The target is an archaeal Roadblock/LAMTOR2 domain-containing protein.

Target sequence: MSSNFDYIVQQLQAKNPNVTAVAILTLDGQVMYQTDNWNVVPDAPNLISAWREKQPAILVQGIKYSTLSATDERLVATNVSGMGHIIMATARYRALLMAYVTPQGDTQGSYVDVSRAAAQLGAML

Starting nanobody, numbered sequentially along the chain: QVQLVESGGGLVQPGRSLRLSCAASGYTLSKGGVAWYRQAPGKQRELVASILPDGSTSYADSVKGRFTISRDNGKNTVYLQMNSLKPEDTAVYYCNVLGSSYWGQGTQVTVSS

All structures here, and all verdicts on whether a mutation strengthens, weakens or maintains binding, come from computation rather than measurement.

Step 1 makes L52->F in the binder's CDR2, and predicted affinity is much lower than for the starting design. The leucine rests against target N18 and T102, whereas the phenylalanine variant cannot be placed on the target with confidence. Both side chains are hydrophobic, so the likely difficulty is shape: a broad, rigid ring may not fit where a branched chain does.

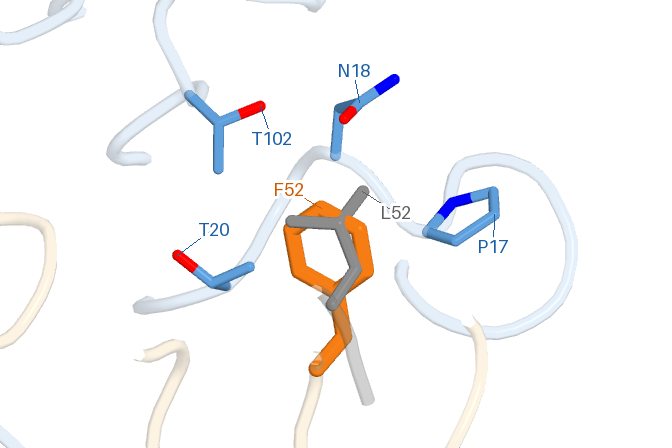
L52->F is shown with the old side chain in gray, the new one in orange, and target P17, N18, T20 and T102 in blue. These views use one predicted model apiece and draw its polar contacts as dashes; the text goes by what most predictions agree on, which may be fewer bonds.

In step 2, the CDR1 mutation G33->K brings a large predicted loss. The glycine only grazes target T20, and with lysine there is no reliable model of the complex. Sparse contact need not mean spare room. A glycine may lie so close to the target that a long, charged side chain has nowhere to go.

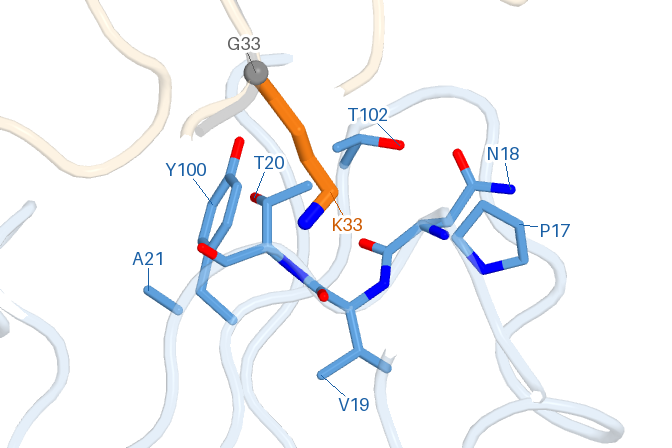
G33->K is laid onto the earlier pose, near target N18, T20, Y100 and T102.

Step 3 tries G99->L in CDR3, which is predicted to diminish binding sharply. The glycine lightly touches target W38, Q61, I63, Y65 and Y100. This largely aromatic and aliphatic patch might seem to suit leucine, yet the variant finds no convincing bound position. Perhaps the loop needs the small size of glycine, or the backbone angles it permits, to approach the patch.

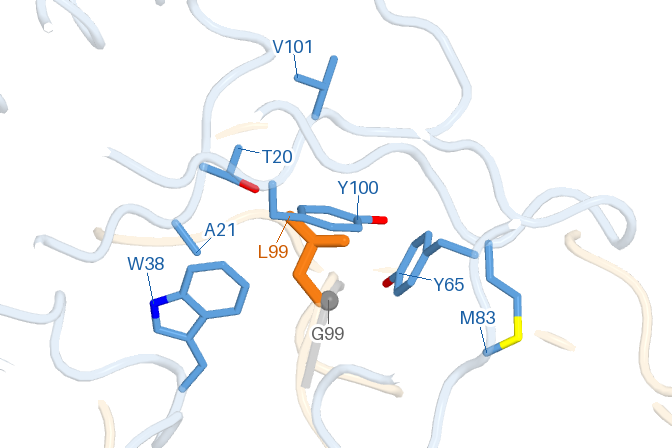
G99->L is laid onto the earlier pose, among target W38, Y65, M83 and Y100.

Step 4, D54->H in CDR2, is predicted to be neutral. The aspartate just brushes target P17, and the histidine makes no lasting contact, as might be expected at the rim of an interface. Binder L52 also loses its contact with target T102 at no evident cost. The mutation is not kept.

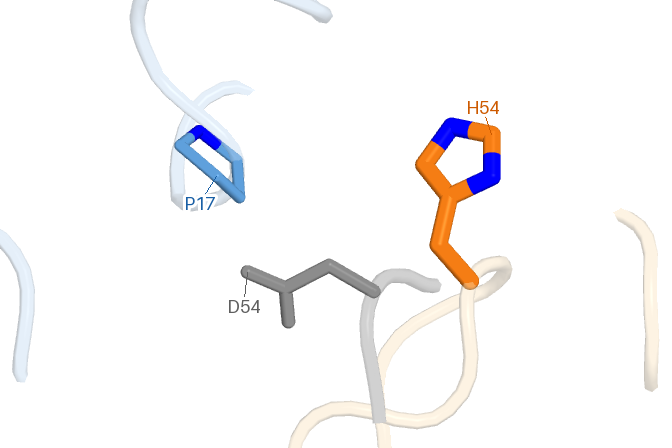
D54->H appears beside target P17.

Step 5 returns to CDR3 with G99->Y, and the prediction is strongly deleterious. The light contacts of glycine around target W38 and Y65 give way to a complex with no dependable arrangement. Tyrosine could in principle stack with those rings, but it fares as leucine did, suggesting that bulk of either kind is unwelcome here.

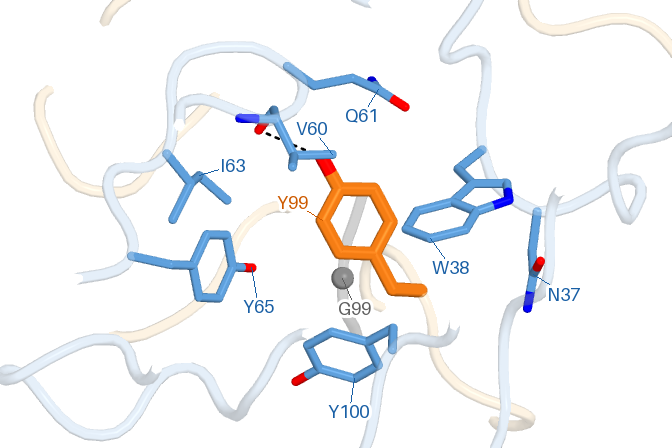
G99->Y is drawn with target W38, Q61, I63, Y65 and Y100.

With K31->V in CDR1, step 6 leaves predicted affinity about the same. The lysine forms a salt bridge with target D36, while valine only skims D36 and N37, and binder L52 again parts from target T102. The salt bridge seems to contribute little overall, which is common when charged groups can interact with water instead. The starting design remains the running best.

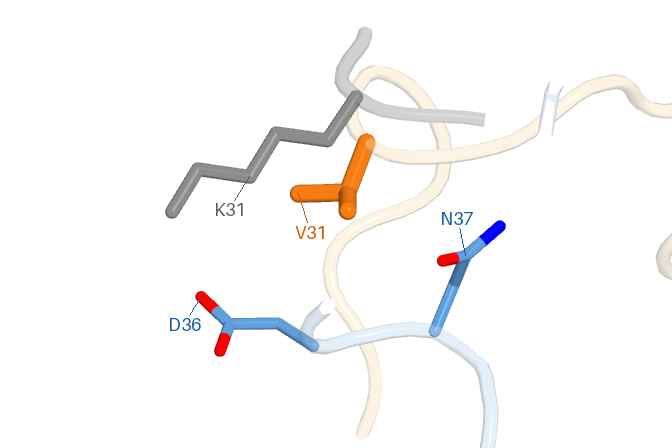
K31->V is seen next to target D36 and N37.

Step 7 makes Y27->F in CDR1, and predicted affinity is higher. Both rings lie against target D36 and N37, and the only contact lost elsewhere is that of binder L52 with target T102, so the contacts do not explain the gain. Possibly the ring does the useful work and the tyrosine hydroxyl is awkward to accommodate. The F27 design becomes the running best.

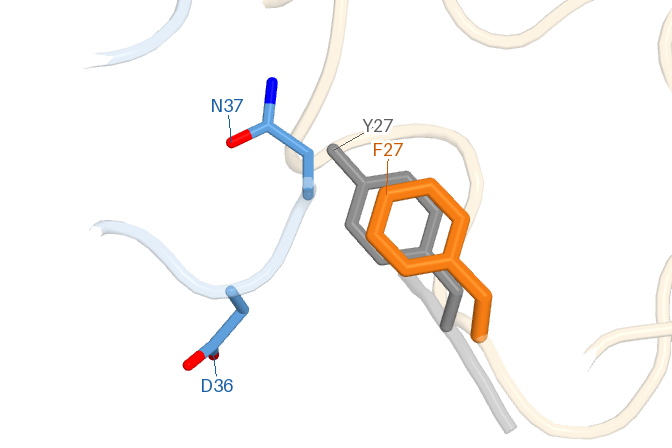
Y27->F is shown alongside target D36 and N37.

Step 8 applies L52->F to this new background, where it is predicted to be highly deleterious. The CDR2 leucine now sits against target P17 and N18, and phenylalanine once more leaves the binding mode uncertain. Seeing the same result in two backgrounds supports the idea that the ring fits poorly beside this target loop.

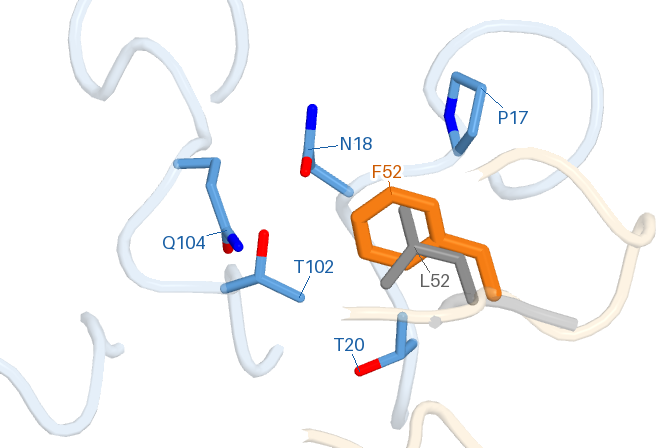
L52->F is pictured with target P17, N18, T20, T102 and Q104.

In step 9, S50->N in CDR2 is predicted to boost binding greatly. The serine hydrogen-bonds to target Q104 in the starting design but hardly reaches it in the running best. Asparagine makes that hydrogen bond, plausibly because its amide extends farther and offers both a donor and an acceptor.

Other contacts shift too. Binder P53, S100 and Y102 settle against target T20, W38 and N37, respectively, while binder L52 leaves target P17 and binder L98 leaves target T102. The benefit may therefore reflect better seating of the whole nanobody as well as the bond itself. N50 joins F27 in the running best.

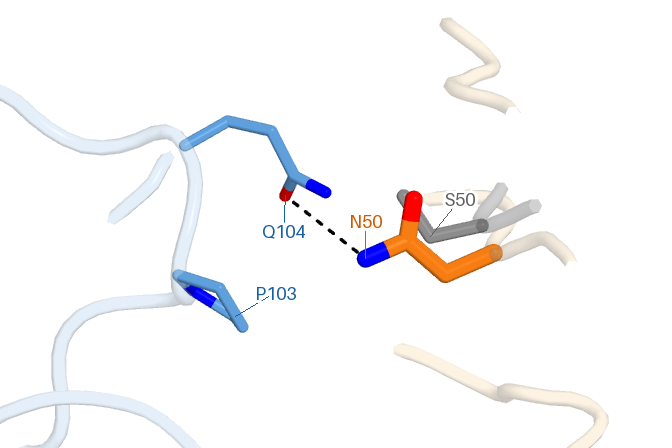
S50->N appears with target P103 and Q104.

Step 10 introduces S100->Y in CDR3, and predicted affinity is far lower. The serine nestles against target W38, but the tyrosine variant has no well-defined place on the target. As at neighboring binder position 99, a nearby target ring does not guarantee a stacking opportunity, and there may simply be too little space.

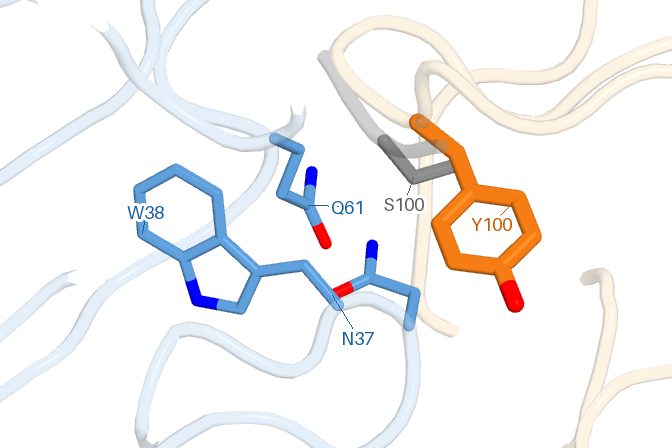
S100->Y is drawn near target N37, W38 and Q61.

Step 11, N50->D in CDR2, gives a large predicted loss. The asparagine hydrogen-bonds to target Q104, whereas aspartate yields no trustworthy complex. The two residues are nearly the same size, which points to chemistry. Aspartate lacks the amide's hydrogen-bond donor and carries a negative charge that may be costly to shield from water.

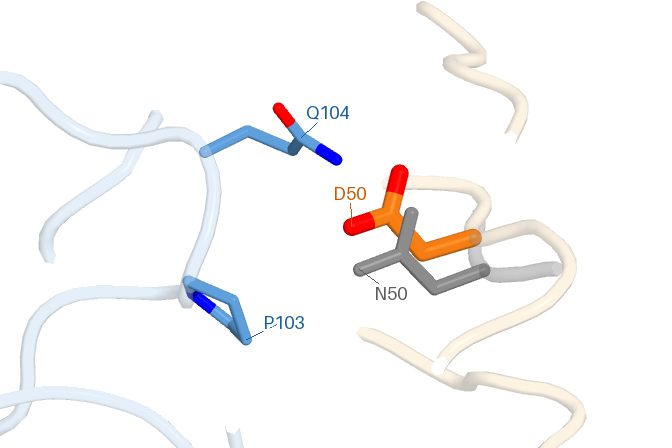
N50->D is shown beside target P103 and Q104.

The mutation in step 12 is V97->N in CDR3, and it is predicted to diminish binding severely. The valine lies against target N37, and after the change the model cannot settle on a bound orientation. Although two asparagines can hydrogen-bond, this position appears to prefer a compact nonpolar group, which may also support the base of the loop.

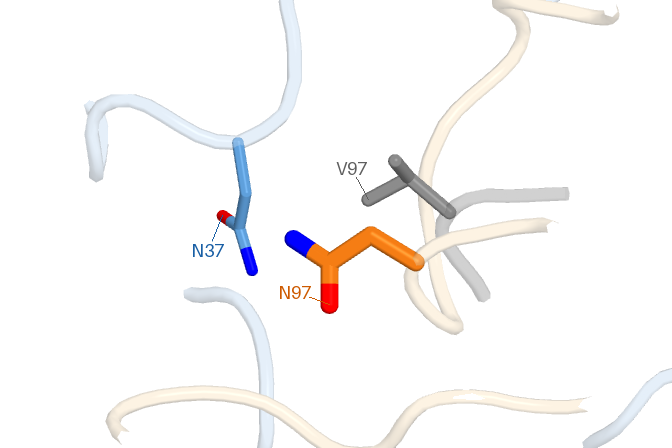
V97->N is pictured with target N37.

Step 13 makes P53->Y in CDR2, with much lower predicted affinity as the result. The proline contacts T20 on a target strand, while the tyrosine variant cannot be positioned reliably. The mutation both removes a backbone restraint and adds a large ring, and either could be responsible.

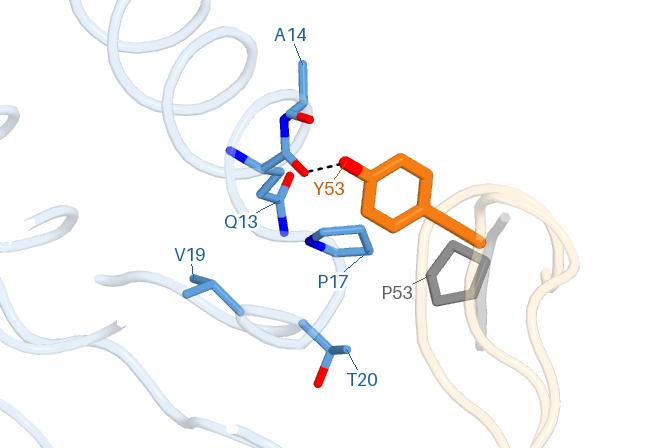
P53->Y appears among target Q13, A14, P17, V19 and T20.

In step 14, F27->M in CDR1 is predicted to be neutral. Phenylalanine covers target D36 and N37, and methionine retains only the N37 contact. A flexible hydrophobic side chain of similar size can apparently stand in for the ring, so aromaticity does not seem essential. The running best keeps F27.

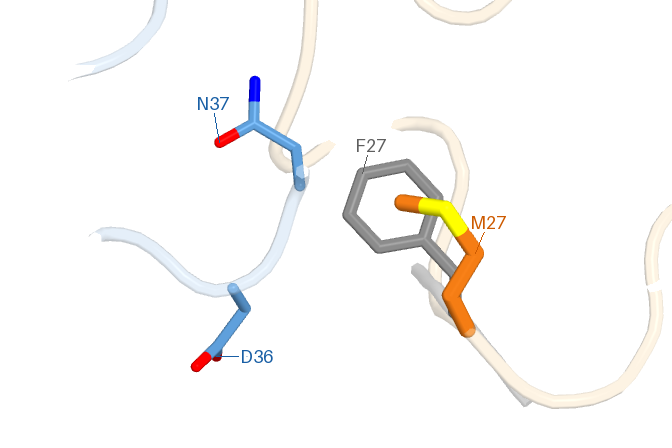
F27->M is seen with target D36 and N37.

Step 15 tests F27->P at the same position, and a large predicted loss follows. Proline gives up the packing against target D36 and N37 and finds no stable contact of its own. Farther away, binder Y37 loses target M83, binder S100 loses target W38, and binder S101 loses its backbone hydrogen bond to target Q61. New packing by binder K31, L52 and L98 does not compensate. Proline probably reshapes CDR1 and shifts how the nanobody sits.

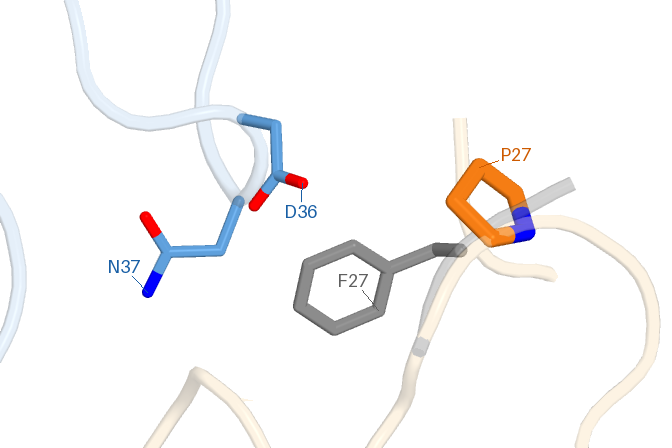
F27->P is drawn beside target D36 and N37.

Step 16 makes L98->M in CDR3, which is predicted to be beneficial. In the running best, leucine touches only target Y100, whereas methionine spans target Y100, T102 and P103. Its longer, unbranched chain seems better able to follow the surface from strand into loop. Binder framework residue L47 loses contact with target P103, but the balance is favorable, and M98 is carried forward with F27 and N50.

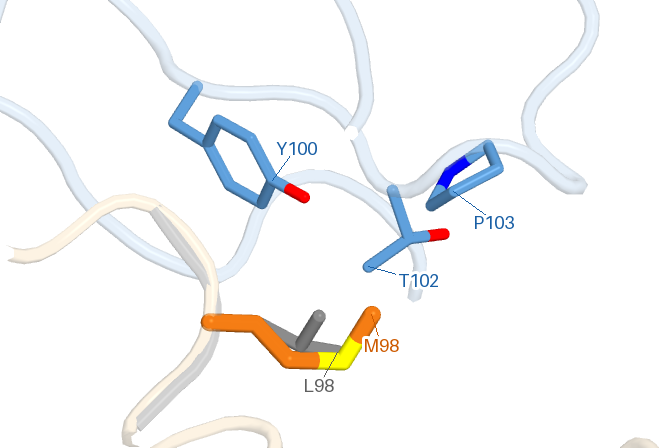
L98->M is shown with target Y100, T102 and P103.

Step 17 tries F27->P with M98 in place, and predicted affinity is much lower. Position 27 again disengages from target D36 and N37, and binder Y37 again separates from target M83. An added contact between binder D54 and target P17 does not make up for this. The improvement in CDR3 apparently leaves the need for CDR1 packing intact.

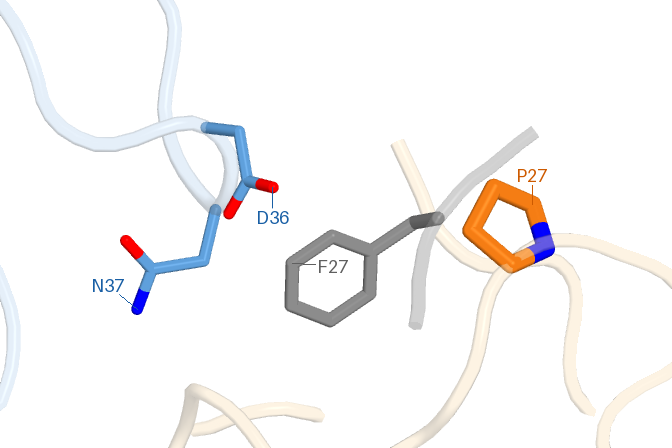
F27->P is pictured near target D36 and N37.

In step 18, S100->N in CDR3 is predicted to be strongly deleterious. The serine's packing against target W38 is replaced by glancing contacts with target N37, Q61 and I63, and binder V97 comes away from target N37. Binder S101 trades its earlier contacts with target Q61 for hydrogen bonds to that residue's backbone and packing against target G62. New hydrogen bonds alone thus do not make a better design. Together with the tyrosine result, this suggests that binder position 100 needs to stay small.

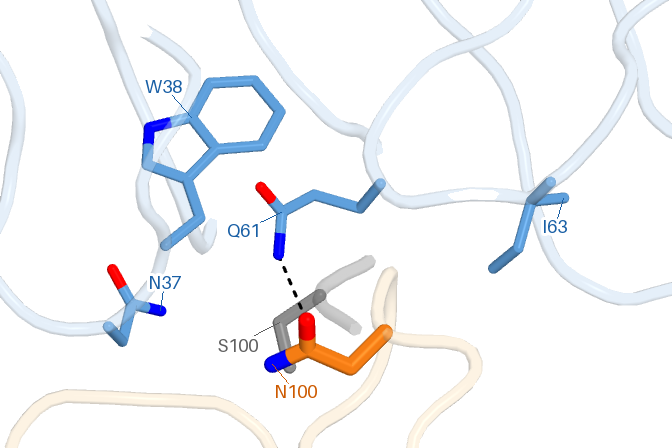
S100->N appears with target N37, W38, Q61 and I63.

Step 19 makes G32->R in CDR1, which is predicted to diminish binding greatly. Glycine has only faint contact with target T20 and N37, while arginine forms a salt bridge with target D36 and lies against N37. Binder G99 also gains a backbone hydrogen bond to target Q61. However, binder F27 loses both of its target partners, D36 and N37, and binder K31 loses its salt bridge. Arginine seems to compete for a site that is already occupied. Since K31 could be replaced without a predicted penalty, displacement of F27 or distortion of the loop is the likelier cost.

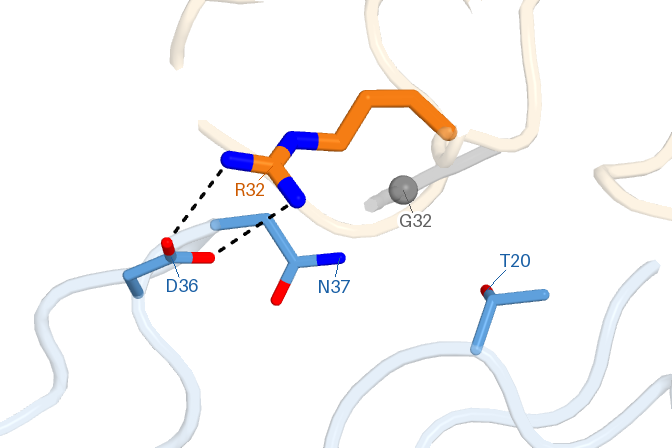
G32->R is drawn with target T20, D36 and N37.

The best design overall carries Y27->F/S50->N/L98->M. Its predicted affinity is much higher than that of the starting nanobody, and its interface is modelled with confidence.

Final sequence: QVQLVESGGGLVQPGRSLRLSCAASGFTLSKGGVAWYRQAPGKQRELVANILPDGSTSYADSVKGRFTISRDNGKNTVYLQMNSLKPEDTAVYYCNVMGSSYWGQGTQVTVSS

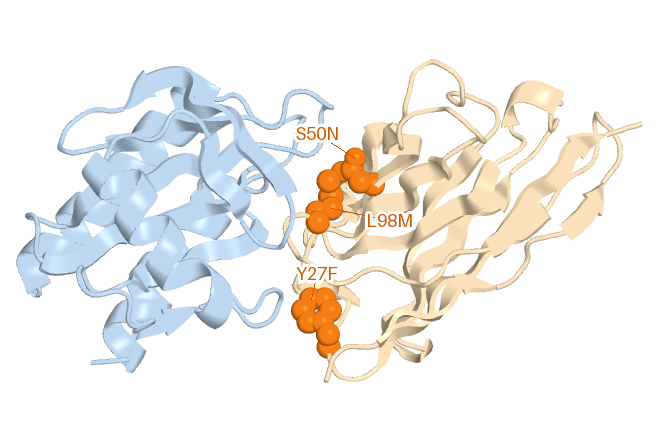
The whole final complex is shown with the target in pale blue, the binder in pale orange, and the side chains that differ from the start as orange spheres.

For this target, the predictions favor modest refinements of side chains already at the interface. Binder position 27 calls for a sizeable hydrophobic residue against the target's D36 and N37 loop, with phenylalanine preferred to tyrosine and methionine about as good as phenylalanine. Position 50 does best with the neutral amide of asparagine, hydrogen-bonded to target Q104, which binder S58 also engages. Position 98 favors a flexible methionine lying across target Y100, T102 and P103.

Around these, the predictions favor keeping binder L52 at target N18, P53 near target T20, V97 at target N37 and the small S100 at target W38. Binder S101 and Y102 add contacts with target Q61, N37 and W38, and binder framework residues Y37 and W103 meet target M83, although none of these binder positions is tested by mutation. Binder positions 31 and 54 each tolerate the one substitution tried.

The changes to avoid, by these predictions, are large side chains in place of binder glycines 32, 33 and 99, aromatic rings at 52, 53 and 100, asparagine at 97 or 100, a negative charge at 50, and proline at 27. A new salt bridge or hydrogen bond is not expected to help if it displaces the packing already in place.